Designing a minibinder against a putative quinol monooxygenase

The starting design is a 94-residue minibinder that rests its first and fourth helices on a helical, acidic face of the target, a putative quinol monooxygenase from Halobacteriales.

Target sequence: MIVVHTSIPIDPECRAEAVEAAEVLAEHSRKEKEMVAYQAMTVVEKPNVIRFFEQYDDVAALEAHVETDYYRAFEDELPDFVDGKIETRRFQADEAETIRFDVDELGIELDAGRTE

Starting design: SYYQGLSAAERQRVKQQLRAILFAAYGGDVDEADRLLEELLRRHGGLVELVAAYRRLRGARSPAERAAAMKALRRQLLKEIRQIDRVNEEEAQQ

Modelled complex:
Amino acid sequence: MIVVHTSIPIDPECRAEAVEAAEVLAEHSRKEKEMVAYQAMTVVEKPNVIRFFEQYDDVAALEAHVETDYYRAFEDELPDFVDGKIETRRFQADEAETIRFDVDELGIELDAGRTE
Amino acid sequence: SYYQGLSAAERQRVKQQLRAILFAAYGGDVDEADRLLEELLRRHGGLVELVAAYRRLRGARSPAERAAAMKALRRQLLKEIRQIDRVNEEEAQQ
């Protein structure tokens, strides 16, 4: 399993356009059969950074994503938006766990979650 | 800008149409992008820069010309959406 965490600093003058392009990229990407998760986000403390969270089953799924028309379209436009260095962090893991709970269960889940 | 002459409701409708075209353009669906763009420009022919991008796409005769026209179209669509957002922001500051 591969998790990708990419941060793109955006020229403030182009932020609206970059956000729109990122939303369109994410919308296409979520329709990929092998895509586990794909999210475009802004960073609360850094509003001119666009961040992508991506989860792939394997390298083949990642390679398929970067060959798509919409990925290439975003990549082609990225020089118009970027204002600084792009950072990509890639994590390789055997498994992932998703835990969902209500806010009123917060203390219980934090005490028990990792040991069960 | 052209959008200052539109009502808030009309600007919202145009923005939705622009987003649909942008989605098709990013997906490489040239025929869908062409169809949606023609539909938009029939009512909004005053969008002169978008008309120019449309004519370039229609006039493309090779894969390389079509790719360049699609890139220009994507960039123009983003600019149009930005202009709508700027007009909306200006009205909200009243």

Binder helix 1 supplies Arg19, Leu22, Phe23 and Tyr26. On helix 4, Lys71, Arg74 and Arg75 pair with target acids, while binder Leu78, Ile81 and Arg82 add packing. Every structure here, like every gain, loss or neutral effect, is computed rather than measured. Each candidate mutates the parent, the best binder design so far.

Binder Leu22 packs against target Val24, and binder Arg75 forms a salt bridge with target Asp80. Which way does predicted binding move with Leu22Gln/Arg75Glu?

Result: Sharply downward, and no reliable pose emerges. Glutamate may repel target Asp80, and glutamine may suit a nonpolar contact poorly, but their effects cannot be separated.

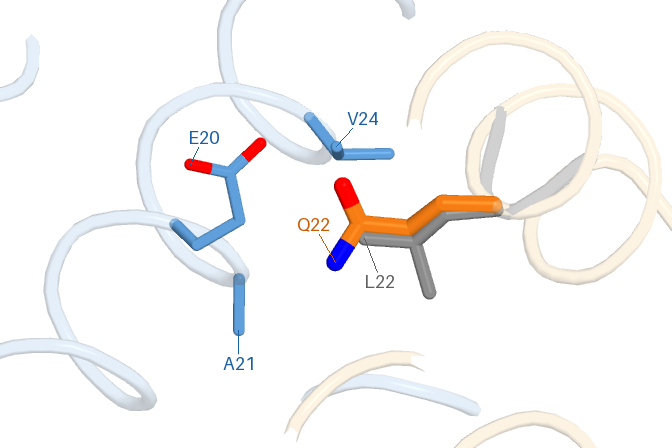
Leu22Gln overlaid on the parent's pose, with the old side chain gray, the new one orange, and target Glu20, Ala21 and Val24 blue. The close-ups each come from a single predicted structure, whose polar contacts are dashed; the description keeps to bonds found in a majority of the models.

Binder Arg19 pairs with target Glu20 and Glu23, while binder Phe23 lies against target Glu27, His28 and Lys31. What does Arg19Glu/Phe23Trp do to predicted affinity?

Result: Lowers it greatly, leaving the binder's placement uncertain. An acid among acids probably brings repulsion, and the larger ring may not fit.

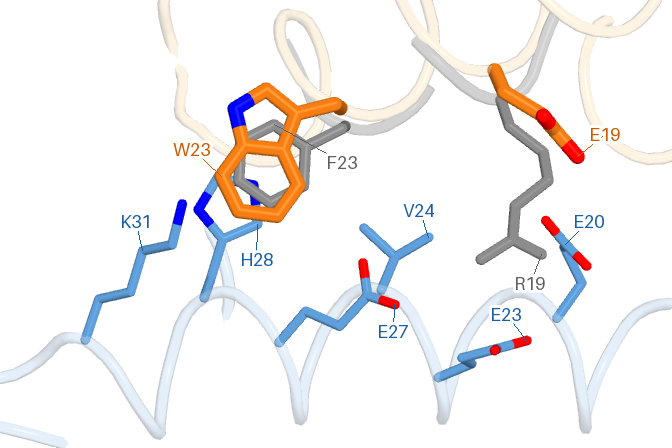
Arg19Glu/Phe23Trp with target Glu20, Glu23, Glu27, His28 and Lys31.

Binder Arg75 pairs with target Asp80, binder Ile81 touches target Glu20, and binder Arg82 rests on target Ala16 and Glu17. Is modelled binding better after Arg75His/Ile81Leu/Arg82Ile, or not?

Result: It is far worse, with no dependable pose. Removing two positive charges plausibly weakens attraction to this acidic face.

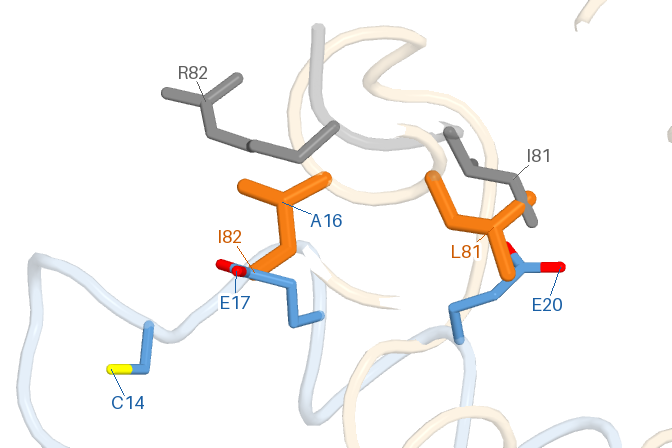
Ile81Leu/Arg82Ile overlaid on the parent's pose, with target Ala16, Glu17 and Glu20.

Binder Tyr26 nestles among target Val24, Tyr70, Ala73 and Phe74, and binder Arg75 reaches target Asp80. What would you expect Tyr26Ile/Arg75Asn to do to binding strength?

Result: It is predicted to weaken severely, and the complex is poorly defined. Isoleucine probably cannot cover the ring's footprint, and asparagine cannot form a salt bridge.

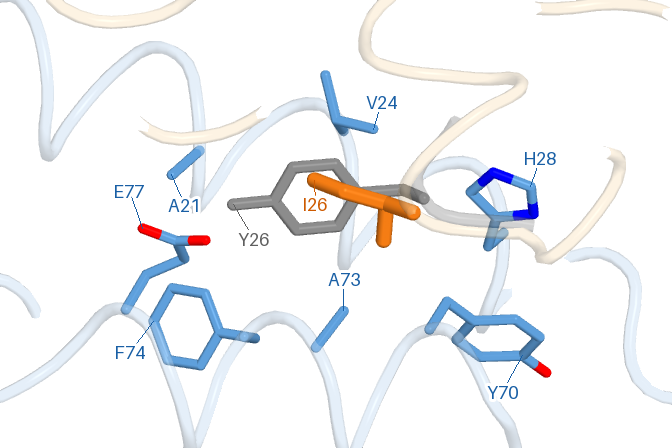
Tyr26Ile with target Val24, Tyr70, Ala73 and Phe74.

Binder Lys15 has no consistent contact with the target. After Lys15Arg, is the binder predicted to bind more or less avidly?

Result: Much less avidly, it seems, and without a convincing pose. The charge is unchanged, and the contacts do not explain the drop.

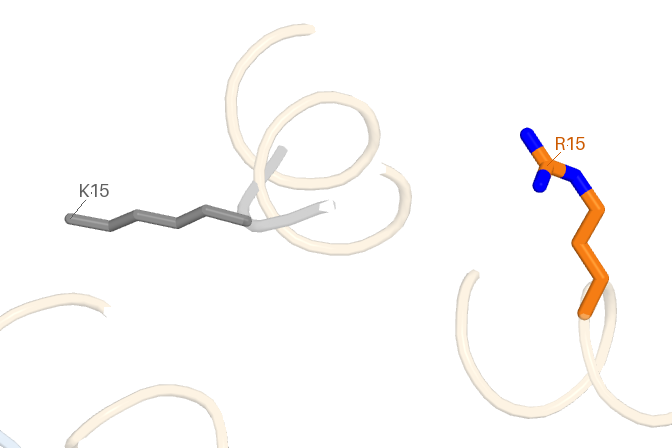
Lys15Arg overlaid on the parent's pose, with no target residue near enough to draw.

Binder Tyr26 covers the patch around target Tyr70, and binder Leu78 meets target Glu17, Glu20 and Ala21. Does Tyr26Ile/Leu78Lys leave computed affinity intact?

Result: No, it drops steeply, and the docking is uncertain. Any attraction between lysine and the nearby acids apparently fails to offset the likely loss of packing.

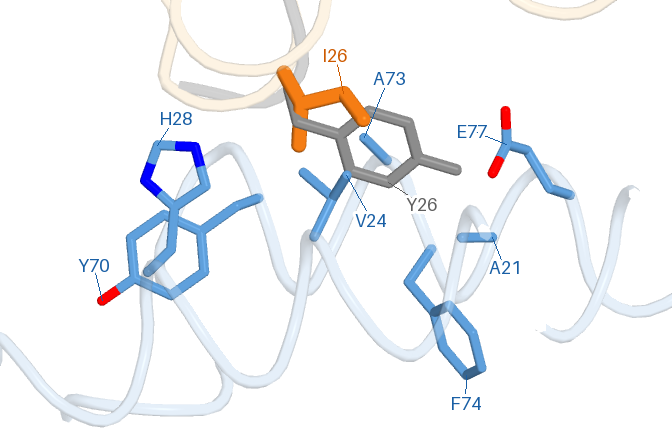
Tyr26Ile with target Ala21, Val24, Tyr70 and Phe74.

Binder Leu18 and Lys79 make no lasting target contact, while binder Ile81 touches target Glu20. Which way does predicted binding move with Leu18Met/Lys79Arg/Ile81Met?

Result: Upward, and this candidate becomes the parent. Binder Met81 still touches target Glu20, and the other new residues remain unengaged. Packing is lost between binder Arg19 and target Glu20, and between binder Leu78 and target Ala21. The helices may settle differently, but no single mutation can take the credit.

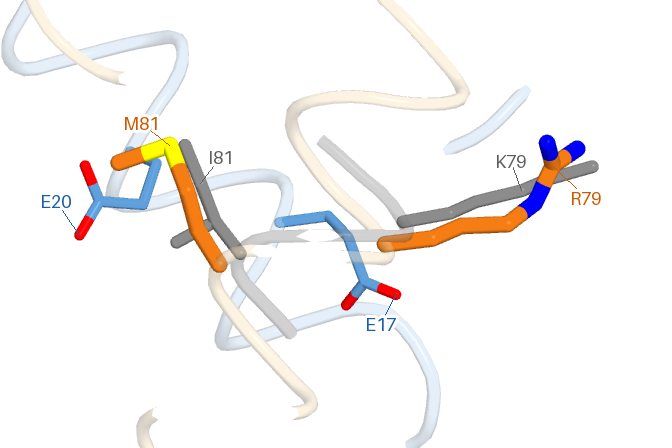
Lys79Arg/Ile81Met with target Glu17 and Glu20.

Binder Arg19 now pairs with target Glu20 and Glu27 and touches target Val24, while binder Tyr26 adds target Ala21 to its patch. What does Arg19Asp/Tyr26Asp do to predicted affinity?

Result: Lowers it greatly, with no trustworthy pose. Short acidic side chains probably sacrifice packing and repel the target.

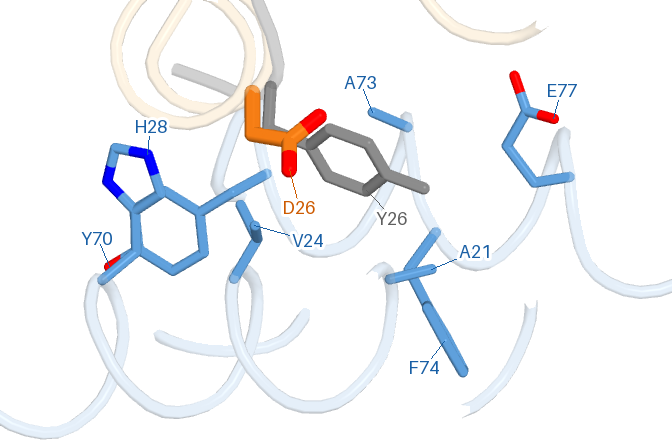
Tyr26Asp overlaid on the parent's pose, with target Ala21, Val24, Tyr70 and Glu77.

Binder Phe23 lies against target Glu27, His28 and Lys31, binder Gly28 grazes target Asp69 from a loop, and binder Leu78 meets target Glu17 and Glu20. Is modelled binding better after Phe23Tyr/Gly28Met/Leu78Ala?

Result: No, it is far worse, and the binder cannot be placed reliably. The added hydroxyl, a less flexible loop or alanine's shorter reach could each contribute.

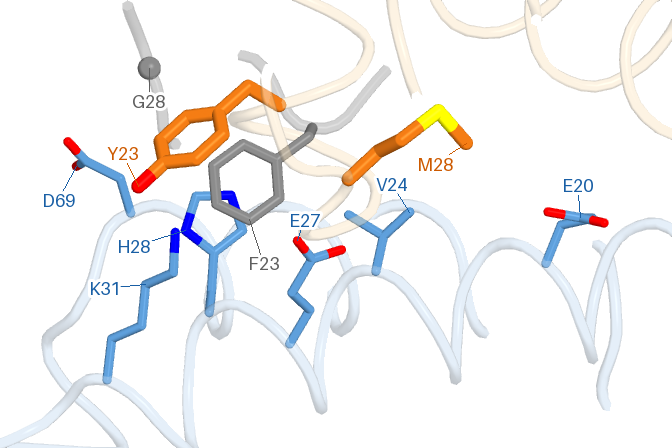
Phe23Tyr/Gly28Met overlaid on the parent's pose, with target Glu27, His28, Lys31 and Asp69.

Binder Tyr26 sits by target Tyr70, and binder Arg75 pairs with target Asp80. Binder Arg82 pairs with target Glu17 and hydrogen-bonds to the backbone of target Glu13. What would you expect Tyr26Trp/Arg75Asn/Arg82Val to do to binding?

Result: The prediction is a large weakening. Tryptophan keeps the patch and adds target Leu25, but asparagine only brushes target Glu77 and Asp80, and valine merely packs against target Ala16 and Glu17. Binder Arg74 and Met81 also lose packing. The missing salt bridges may outweigh any benefit from the larger ring.

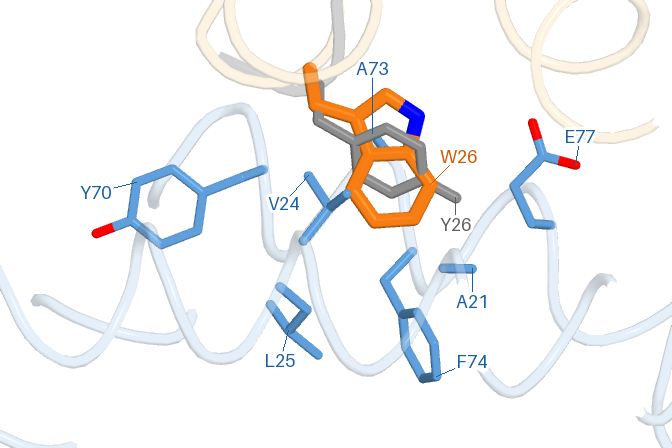
Tyr26Trp with target Val24, Leu25, Tyr70 and Phe74.

In this parent, binder Lys15 pairs with target Glu20, binder Leu22 touches target Val24, and binder Arg82 holds target Glu13 and Glu17. After Lys15Val/Leu22Gln/Arg82Lys, is binding predicted to be more or less avid?

Result: Much less avid. Glutamine and lysine preserve their predecessors' contacts, but valine loses the salt bridge, and binder Tyr26 slips off target Phe74. The lost charge and a polar group beside target Val24 are plausible causes.

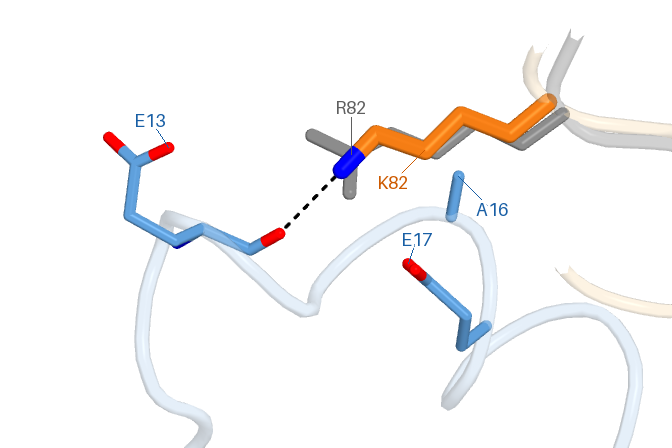
Arg82Lys with target Glu13, Ala16 and Glu17.

Binder Arg19 bridges to target Glu20 and Glu27 and leans on target Val24. Does Arg19His leave computed affinity intact?

Result: Yes, roughly, and the parent stays. Histidine makes only a hydrogen bond to target Glu27, which suggests these salt bridges are dispensable when a compatible polar residue takes over.

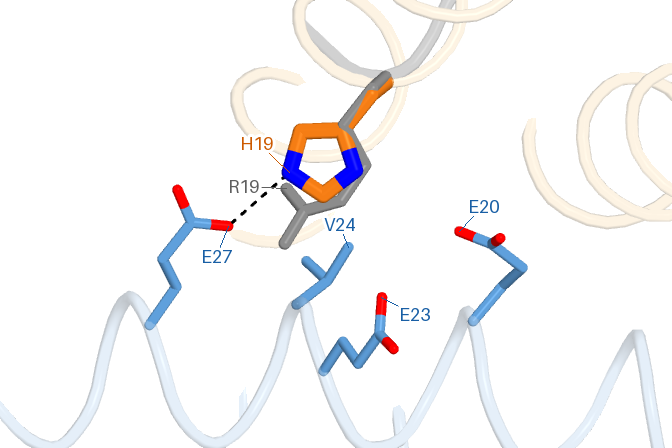
Arg19His with target Glu20, Glu23, Val24 and Glu27.

Binder Arg19 pairs with target Glu20 and Glu27, a helical turn from where binder Phe23 meets target Glu27, His28 and Lys31. Which way does predicted binding move with Arg19Pro/Phe23Leu?

Result: Far downward. Proline has no stable contact, and leucine gains target Val24 but misses target Lys31. Binder Tyr26 leaves target Phe74, and binder Arg82 loses its salt bridge. Proline may distort helix 1, compounding the loss of the ring.

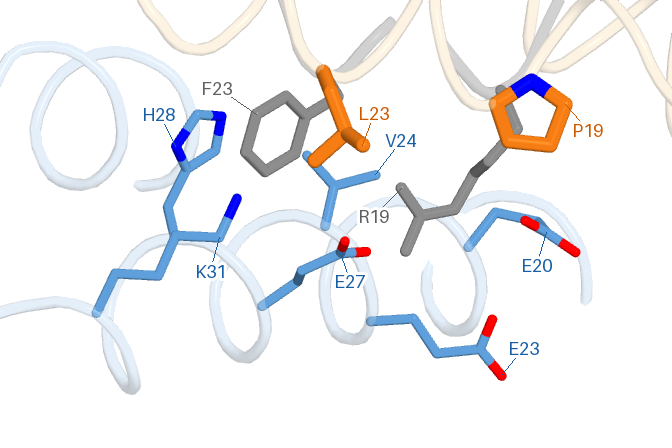
Arg19Pro/Phe23Leu with target Glu20, Val24, Glu27, His28 and Lys31.

Neither binder Val48, in helix 3, nor binder Arg86, in helix 4, steadily touches the target. What does Val48Pro/Arg86Glu do to predicted affinity?

Result: Raises it, and both mutations pass into the parent. Neither new residue engages the target, so the contacts offer no explanation. An effect on the binder's own fold is possible.

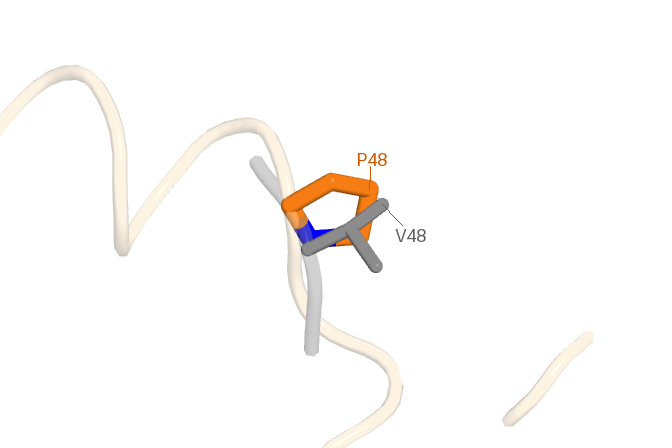
Val48Pro, with no target residue near enough to draw.

Binder Phe23 lies by target His28, and binder Met81 by target Glu20. Binder Tyr26 now also touches and hydrogen-bonds to target Glu77. Is modelled binding better after Phe23Ala/Tyr26Arg/Met81Ile, or not?

Result: It is far worse, with no credible pose. Removing both aromatic rings probably strips out the central packing, although the return to isoleucine may also matter.

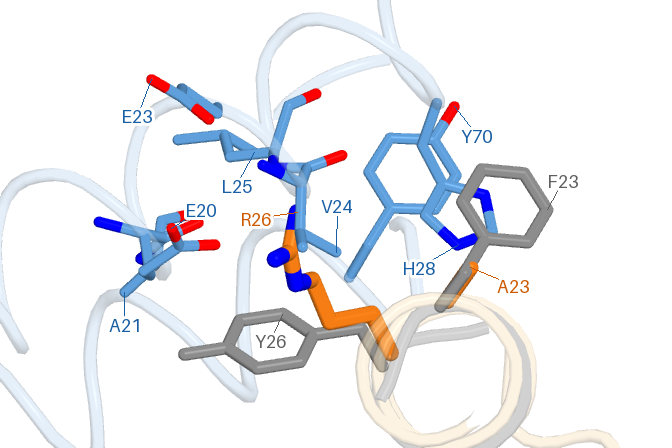
Phe23Ala/Tyr26Arg overlaid on the parent's pose, with target Val24, His28 and Tyr70.

Binder Gln4 in a loop, Asp34 in helix 2 and Glu86 all lack regular target contacts. What, if anything, would you expect Gln4Glu/Asp34Leu/Glu86Arg to do to binding?

Result: Probably nothing, as predicted binding is about the same, and the parent stays. The new residues remain unengaged, and binder Arg74 loses its bridge to target Asp76. This hints that neither that bridge nor binder Glu86 is essential.

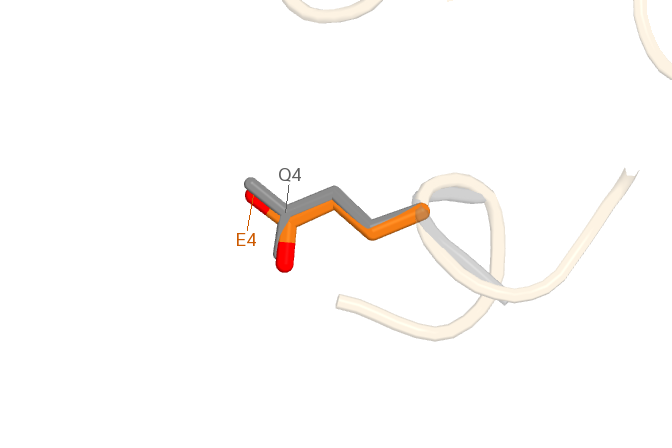
Gln4Glu, with no target residue near enough to draw.

Binder Phe23 meets target Glu27, His28 and Lys31, binder Gly27 skims target His28, Asp69 and Tyr70, and binder Arg75 pairs with target Asp80. After Phe23Met/Gly27Arg/Arg75Asn, is the binder predicted to bind more or less avidly?

Result: Far less avidly. Methionine trades target Lys31 for Val24, the new arginine rests on target His28, and asparagine scarcely reaches target Glu77 and Asp80. The new contacts apparently cannot replace a ring and a salt bridge.

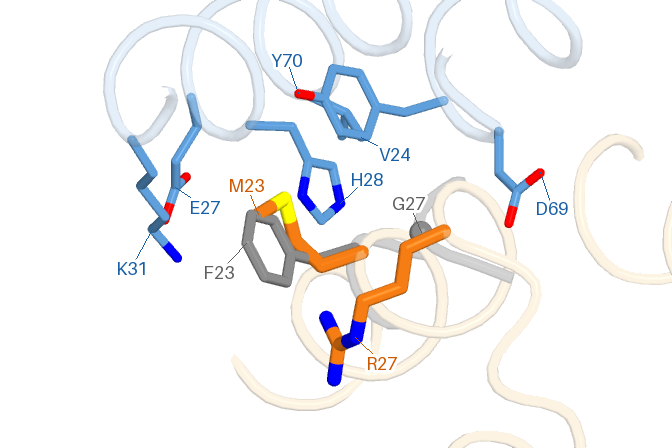
Phe23Met/Gly27Arg with target Val24, Glu27, His28 and Lys31.

Binder Lys15 now only grazes target Glu20. Does Lys15Arg leave this parent's computed affinity intact?

Result: No, it increases, and the mutation is kept. Arginine forms a salt bridge with target Glu20, probably helped by its longer reach. The same mutation fares badly in the starting design, so its value seems to depend on the intervening changes.

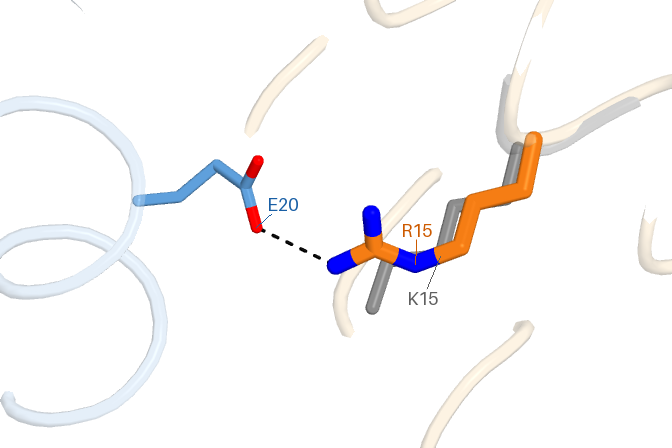
Lys15Arg with target Glu20.

This last candidate is the best overall, carrying Lys15Arg/Leu18Met/Val48Pro/Lys79Arg/Ile81Met/Arg86Glu. It is predicted to bind far better than the starting design, with a confidently modelled interface.

Final design: SYYQGLSAAERQRVRQQMRAILFAAYGGDVDEADRLLEELLRRHGGLPELVAAYRRLRGARSPAERAAAMKALRRQLLREMRQIDEVNEEEAQQ

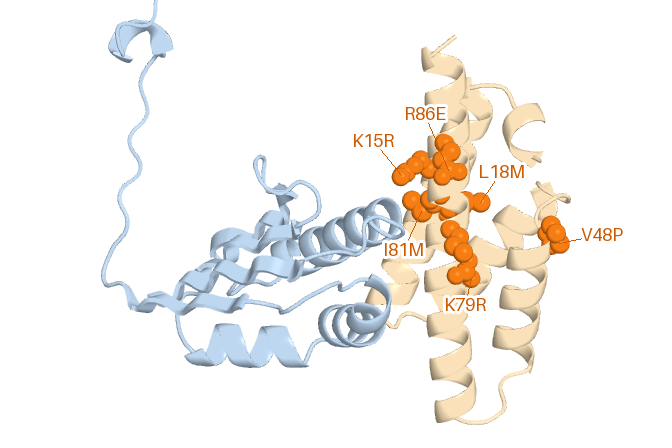
The final complex, with the target pale blue, the binder pale orange and side chains that differ from the start as orange spheres.

Against this target, the predictions favor aromatic and nonpolar packing bordered by positive charge. On helix 1, that means binder Tyr26 on target Ala21, Val24, Tyr70, Ala73 and Phe74, binder Phe23 against target Glu27, His28 and Lys31, and binder Leu22 on target Val24. On helix 4, nonpolar Leu78 and Met81 cover the area around target Glu20.

Long basic side chains suit the rim, where binder Arg15 and Arg19 reach target Glu20, binder Lys71, Arg74 and Arg75 face target Asp76, Glu77 and Asp80, and binder Arg82 holds target Glu17. Histidine is tolerated at binder position 19.

The predictions disfavor new acids facing the target, proline within helix 1, and combinations that replace either aromatic residue, either interface leucine, Arg75 or Arg82. Most of this evidence comes from grouped mutations, so each position's share is uncertain, and even a conservative swap is best judged afresh in each parent.